# Antibody Fv variants against an XRE-family transcriptional regulator

The antibody covers a mostly helical surface, with adjoining loops, on a Novispirillaceae transcriptional regulator that contains an XRE-family helix-turn-helix domain. The patch mixes nonpolar side chains with polar and charged ones.

Target: MTTEKDPDPIDVHVGSRMQLRRTLLGMTQEQLAKAIGVSFQQVQKYERGLNRLSASRLFDVCQALGVSITYFFEDVPEDVLRGRKRNADVSDPEALGGKARRPSGDLMAKTESLELVRSYWHMPSSQREKVRALIDTLARASKV

Starting Fv: VH: QITLKESGPTLVKPTQTLTLTCTFSGFSLSRRVVFVSWIRQPPGKALEWLASILGDVVNFYNPSLKSRLTVTKDTSKNQVVLTMTNMDPVDTATYYCARIIYGALAYWGQGTLVTVSS VL: DIQMTQSPSSLSTSVGDRVTITCRASQDVSSFLAWYQQKPGKAPKLLIYDASTLQSGVASRFSGSGSGTDFTFTISSLQPEDVATYFCQQYHGLPLTFGQGTKLEIK

All structures and binding changes described here come from computational prediction, and none from laboratory measurement. Each round tests a replacement in the template, the best design so far. Antibody residues are marked heavy-chain or light-chain, and numbering is sequential along each chain.

## Light-chain L94G

Light-chain L94, in CDR-L3, only grazes target L25. Its replacement with glycine is computed to be unfavorable, and the template is kept. The variant cannot be placed reliably on the target, so its contacts are unknown. Glycine may remove useful nonpolar surface or loosen the loop.

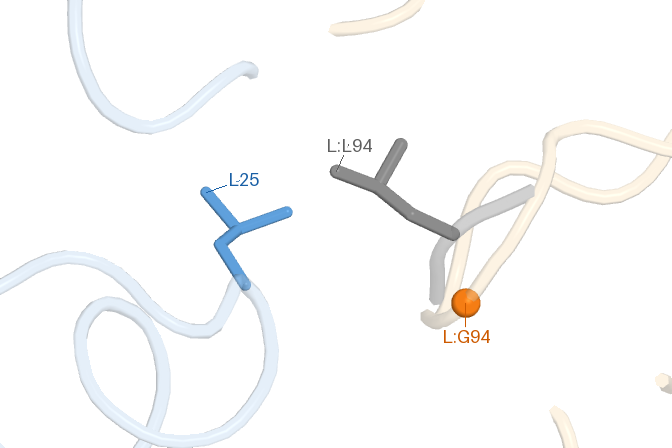
Light-chain L94G is overlaid on the template pose near target L25, with the old side chain gray, the new residue orange and the target blue. Throughout, dashed lines are the polar contacts of just the one model drawn; the discussion ignores those that don't recur across predictions.

## Heavy-chain F60W

Heavy-chain F60, in CDR-H2, rests against target M27. Tryptophan here is computed to be favorable and enters the template. It keeps the M27 contact, reaches target L25 and hydrogen-bonds to the L25 backbone. The indole probably helps by combining a broader ring with an NH donor that phenylalanine lacks.

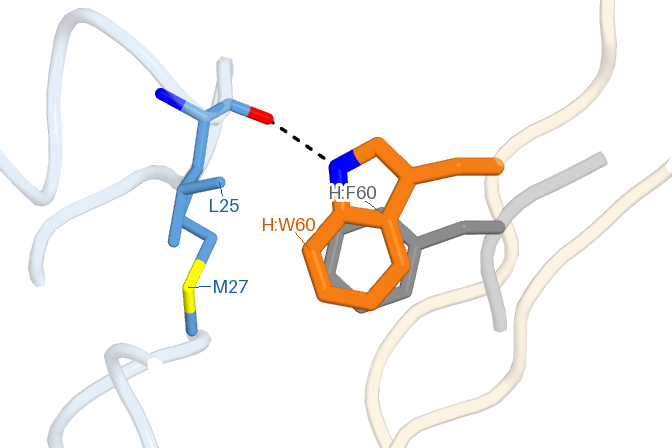
Heavy-chain F60W is shown with target L25 and M27.

## Light-chain F32L

In CDR-L1, light-chain F32 lies against target V67 and Y71. The change to leucine is computed to be favorable and is carried forward. Leucine touches the same residues, while light-chain S30 gains a hydrogen bond to target E74. The smaller side chain may cover this nonpolar patch while letting the loop settle better.

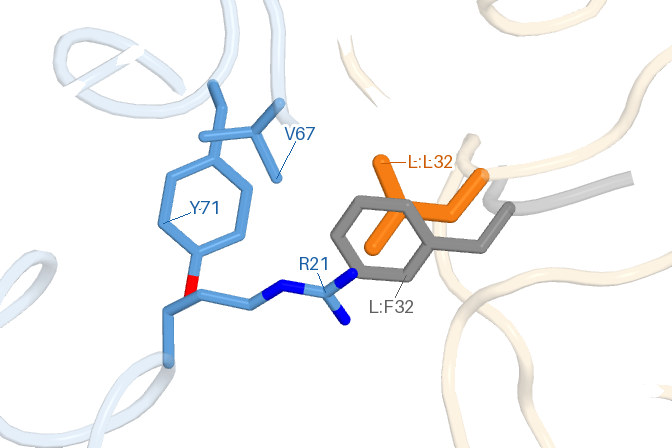
Light-chain F32L is shown with target R21, V67 and Y71.

## Heavy-chain N59E

Heavy-chain N59, in CDR-H2, has no persistent contact with the target. Glutamate is computed to be neutral, so the template stands. It also finds no partner, which probably explains why the added charge matters little.

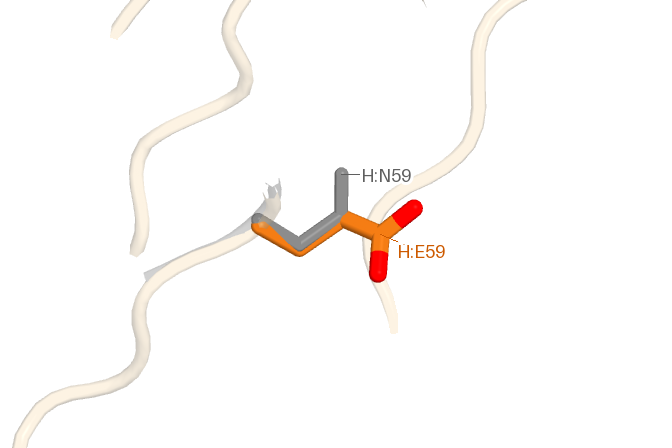
Heavy-chain N59E is overlaid in the variant's pose, with no target residue near enough to draw.

## Light-chain S30R

This round places arginine at light-chain S30, the CDR-L1 residue hydrogen-bonded to target E74. Predicted binding is about the same, and serine stays. Arginine forms a salt bridge with target D75 but sits near the positive target R17, and heavy-chain Y102 loses contact with target C62. These effects plausibly cancel.

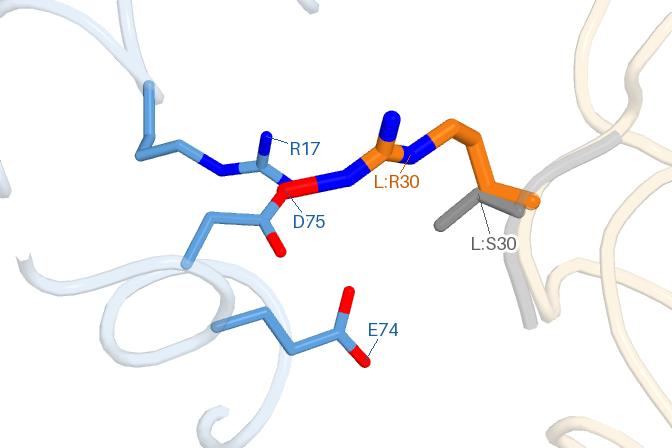
Light-chain S30R is shown with target R17, E74 and D75.

## Light-chain Y49L

Light-chain Y49 is a framework residue without a stable target contact. The computed effect of leucine is neutral, and it is not adopted. Although the pose shifts, leucine also fails to engage the target, suggesting that this side chain contributes little to the interface.

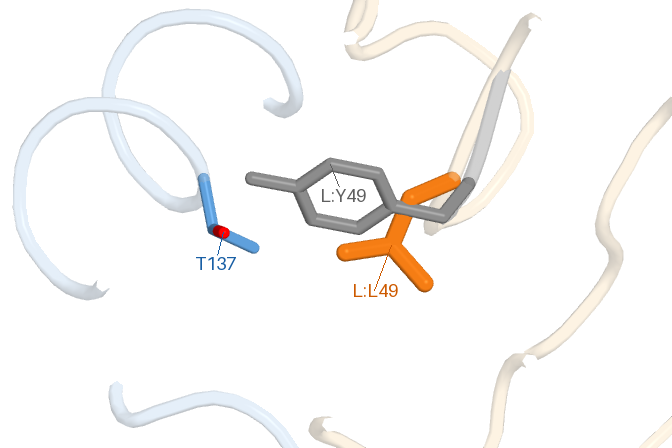
Light-chain Y49L is overlaid in the variant's pose with target T137.

## Light-chain Y91F

Light-chain Y91, in CDR-L3, hydrogen-bonds through its backbone to target R21. Phenylalanine leaves predicted binding essentially unchanged, and the template keeps tyrosine. The backbone bond persists and the ring meets target L25, so the hydroxyl appears dispensable.

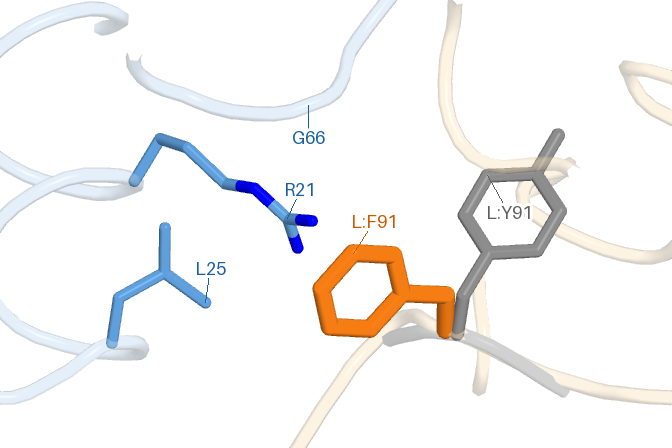
Light-chain Y91F is overlaid in the variant's pose with target R21, L25 and G66.

## Heavy-chain G103A

Heavy-chain G103, in CDR-H3, shares a backbone-to-backbone hydrogen bond with target G66. Alanine is computed to be neutral and is not retained. It trades that bond for contact with target V67. Heavy-chain V33 gains contact with target A35 and light-chain H92 with target L24, while heavy-chain Y102 loses target C62 and V67. The rearrangement seems to return about as much as it costs.

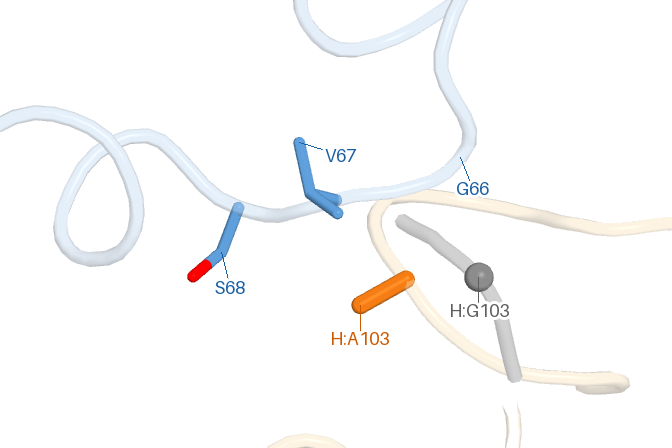
Heavy-chain G103A is overlaid in the variant's pose with target G66, V67 and S68.

## Light-chain Y49N

Light-chain Y49, the framework residue with no regular target partner, now becomes asparagine. The computed outcome is neutral, leaving the template as it is. Asparagine makes no lasting contact either, which may be why aromatic, aliphatic and polar residues fare alike here.

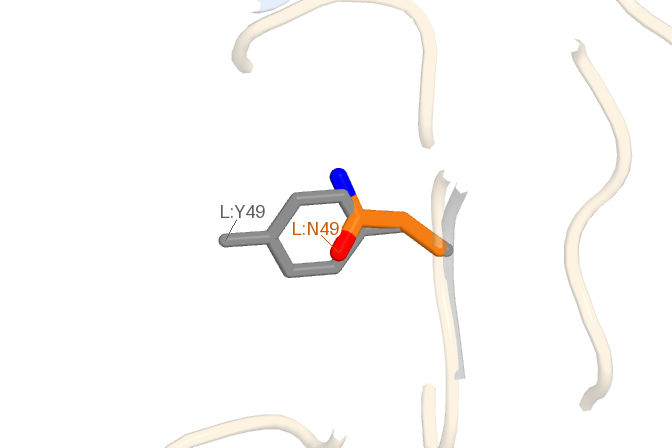
Light-chain Y49N is overlaid in the variant's pose, with no target residue near enough to draw.

## Heavy-chain L54W

Heavy-chain L54, in CDR-H2, sits against target A64. Tryptophan is computed to be strongly unfavorable, so leucine remains. The modelled ring touches target A35 and A64, and the residue hydrogen-bonds to the target Q63 backbone. These added contacts do not explain the loss. One possibility is that accommodating so large a ring strains the surrounding interface.

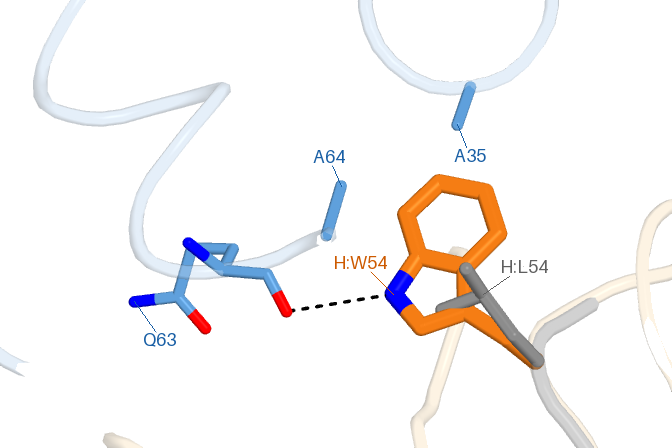
Heavy-chain L54W is overlaid in the variant's pose with target A35, Q63 and A64.

## Heavy-chain Y102T

In CDR-H3, heavy-chain Y102 spreads across target C62, Q63, V67 and S68. Exchanging it for threonine is computed to be neutral, and tyrosine is kept. Threonine retains only the S68 contact, while light-chain H92 gains one with target L24. Either that gain compensates, or the ring contributes less than its footprint suggests.

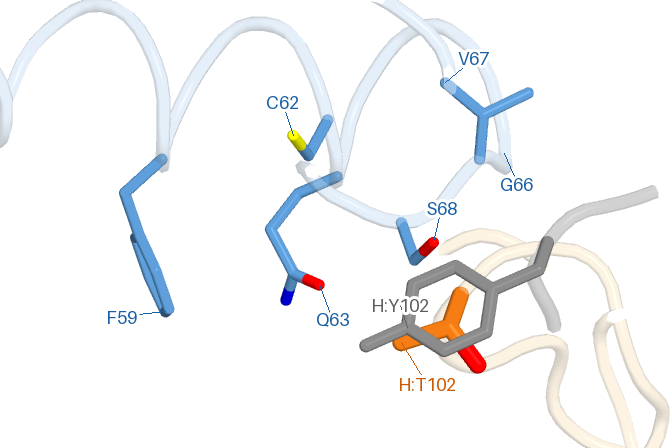
Heavy-chain Y102T is shown with target F59, C62, Q63, G66, V67 and S68.

## Light-chain L32Y

Light-chain L32 covers target V67 and Y71 in the template. Tyrosine at this CDR-L1 position is computed to be unfavorable and is set aside. It keeps Y71, loses V67 and hydrogen-bonds to target E74, which light-chain S30 releases. Heavy-chain I100 gains a backbone hydrogen bond to target Q63. As with phenylalanine, an aromatic ring seems to fit this site less well than leucine.

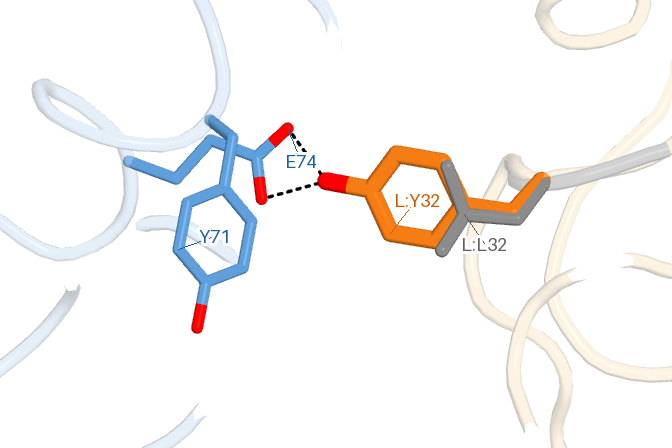
Light-chain L32Y is overlaid in the variant's pose with target Y71 and E74.

## Heavy-chain F35Q

Heavy-chain F35, in CDR-H1, leans on target G66. Glutamine is computed to be favorable, and this variant becomes the template. The new side chain hydrogen-bonds to the backbone of target Q63 and A64. These residues lie near the end of a helix, where carbonyls often lack partners, so an amide likely suits them better than a nonpolar ring.

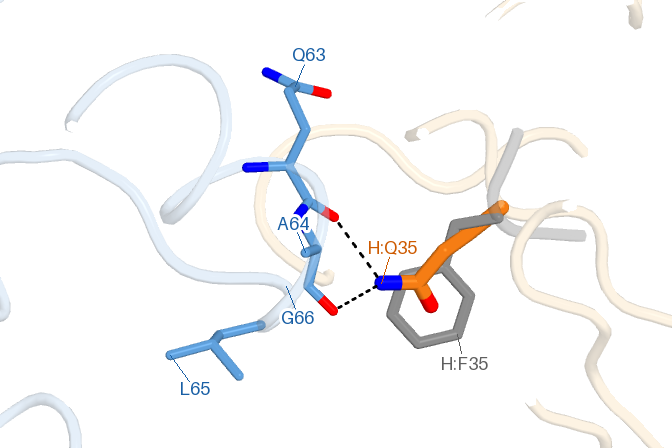
Heavy-chain F35Q is shown with target Q63, A64, L65 and G66.

## Heavy-chain R32N

Heavy-chain R32, also in CDR-H1, contacts target A35 and G37. With asparagine, predicted binding holds about level, and the template is unchanged. Asparagine keeps only A35, but heavy-chain L54 gains contact with target M27 and heavy-chain D56 forms a backbone hydrogen bond to target K34. Neither the length nor the charge of arginine appears essential.

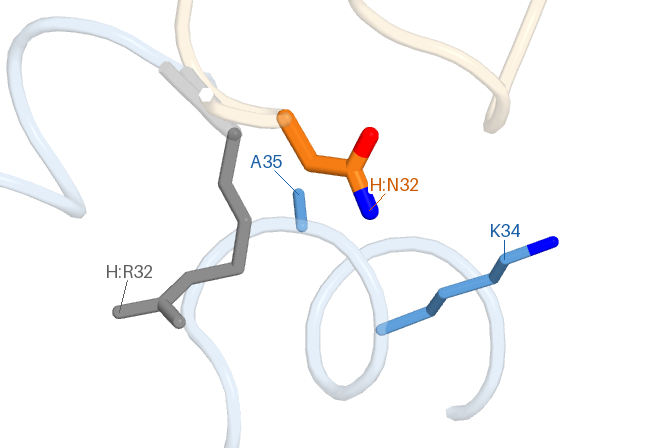
Heavy-chain R32N is overlaid in the variant's pose with target K34 and A35.

## Light-chain S31K

Light-chain S31, in CDR-L1, makes marginal contact with target E74. Lysine is computed to be neutral and is not carried forward. It too only brushes E74, suggesting that a nearby opposite charge adds little without a settled salt bridge.

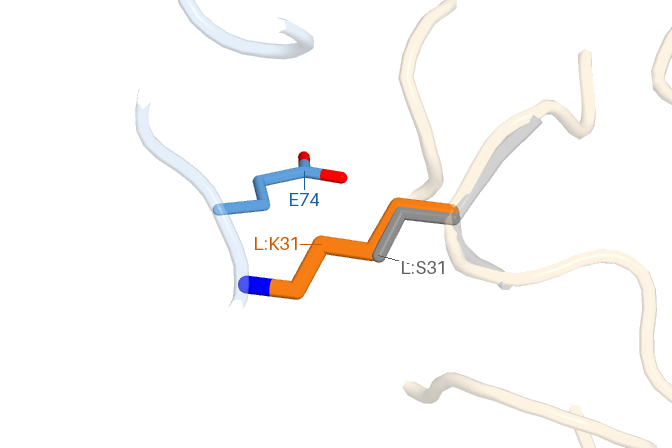
Light-chain S31K is overlaid in the variant's pose with target E74.

## Light-chain L32A

This round puts alanine at light-chain L32, which contacts target V67 and Y71. The replacement is computed to be unfavorable, and leucine stays. Alanine has no consistent target contact, and heavy-chain G103 loses its backbone bond to target G66. New contacts from heavy-chain V33 to target I36 and from heavy-chain Y102 to target F59 apparently do not compensate. Alanine is probably too short for a site where aromatic rings are too bulky.

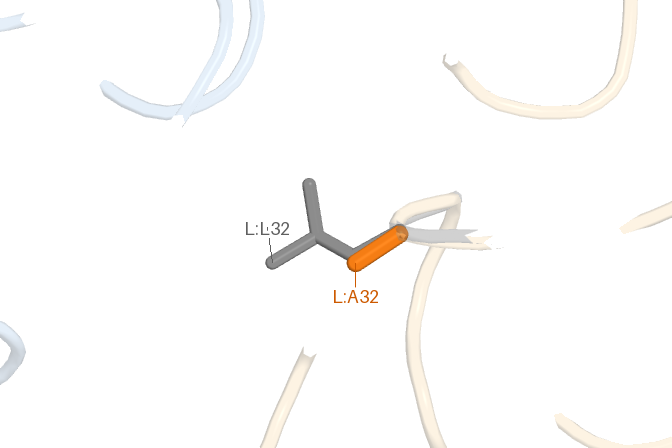
Light-chain L32A is overlaid in the variant's pose, with no target residue near enough to draw.

## Heavy-chain F35Q and F60W with light-chain F32L

The best design overall carries these three replacements. Together they are computed to be strongly favorable relative to the starting Fv, and the interface is predicted with confidence.

Final Fv: VH: QITLKESGPTLVKPTQTLTLTCTFSGFSLSRRVVQVSWIRQPPGKALEWLASILGDVVNWYNPSLKSRLTVTKDTSKNQVVLTMTNMDPVDTATYYCARIIYGALAYWGQGTLVTVSS VL: DIQMTQSPSSLSTSVGDRVTITCRASQDVSSLLAWYQQKPGKAPKLLIYDASTLQSGVASRFSGSGSGTDFTFTISSLQPEDVATYFCQQYHGLPLTFGQGTKLEIK

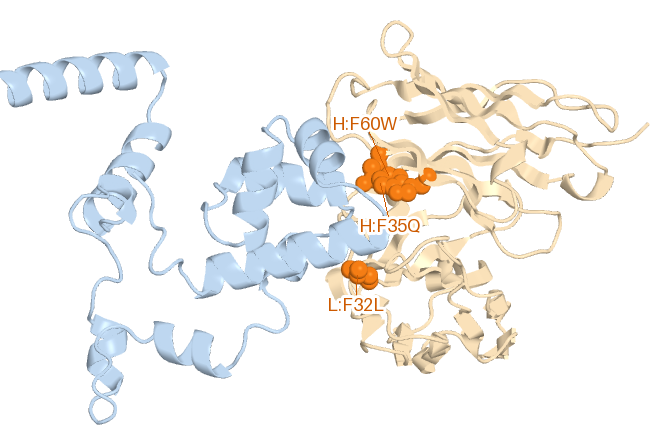
The final complex is shown with the target pale blue, the antibody pale orange and the side chains that differ from the start as orange spheres.

## What the predictions favor on this surface

The predictions favor side chains that hydrogen-bond to the target backbone where they fit: glutamine at heavy-chain 35 for target Q63 and A64, and tryptophan at heavy-chain 60 for target L25, with its ring against M27. At light-chain 32, they favor a medium-sized aliphatic residue over target V67 and Y71, with leucine ahead of phenylalanine, tyrosine and alanine. Leucine is also preferred to the alternatives tried at heavy-chain 54, against target A64, and light-chain 94, against target L25.

The modelled interface also includes hydrogen bonds from the backbones of light-chain Y91 and H92 to target R21, and from light-chain D50 to target S68, although no round isolates their value. Heavy-chain 32, 59, 102 and 103 and light-chain 30, 31, 49 and 91 tolerate the replacements tried, and added charges bring no predicted gain. The predictions argue against glycine at light-chain 94, aromatic or very small residues at light-chain 32 and, most strongly, a bulky tryptophan at heavy-chain 54, even though it touches more of the target.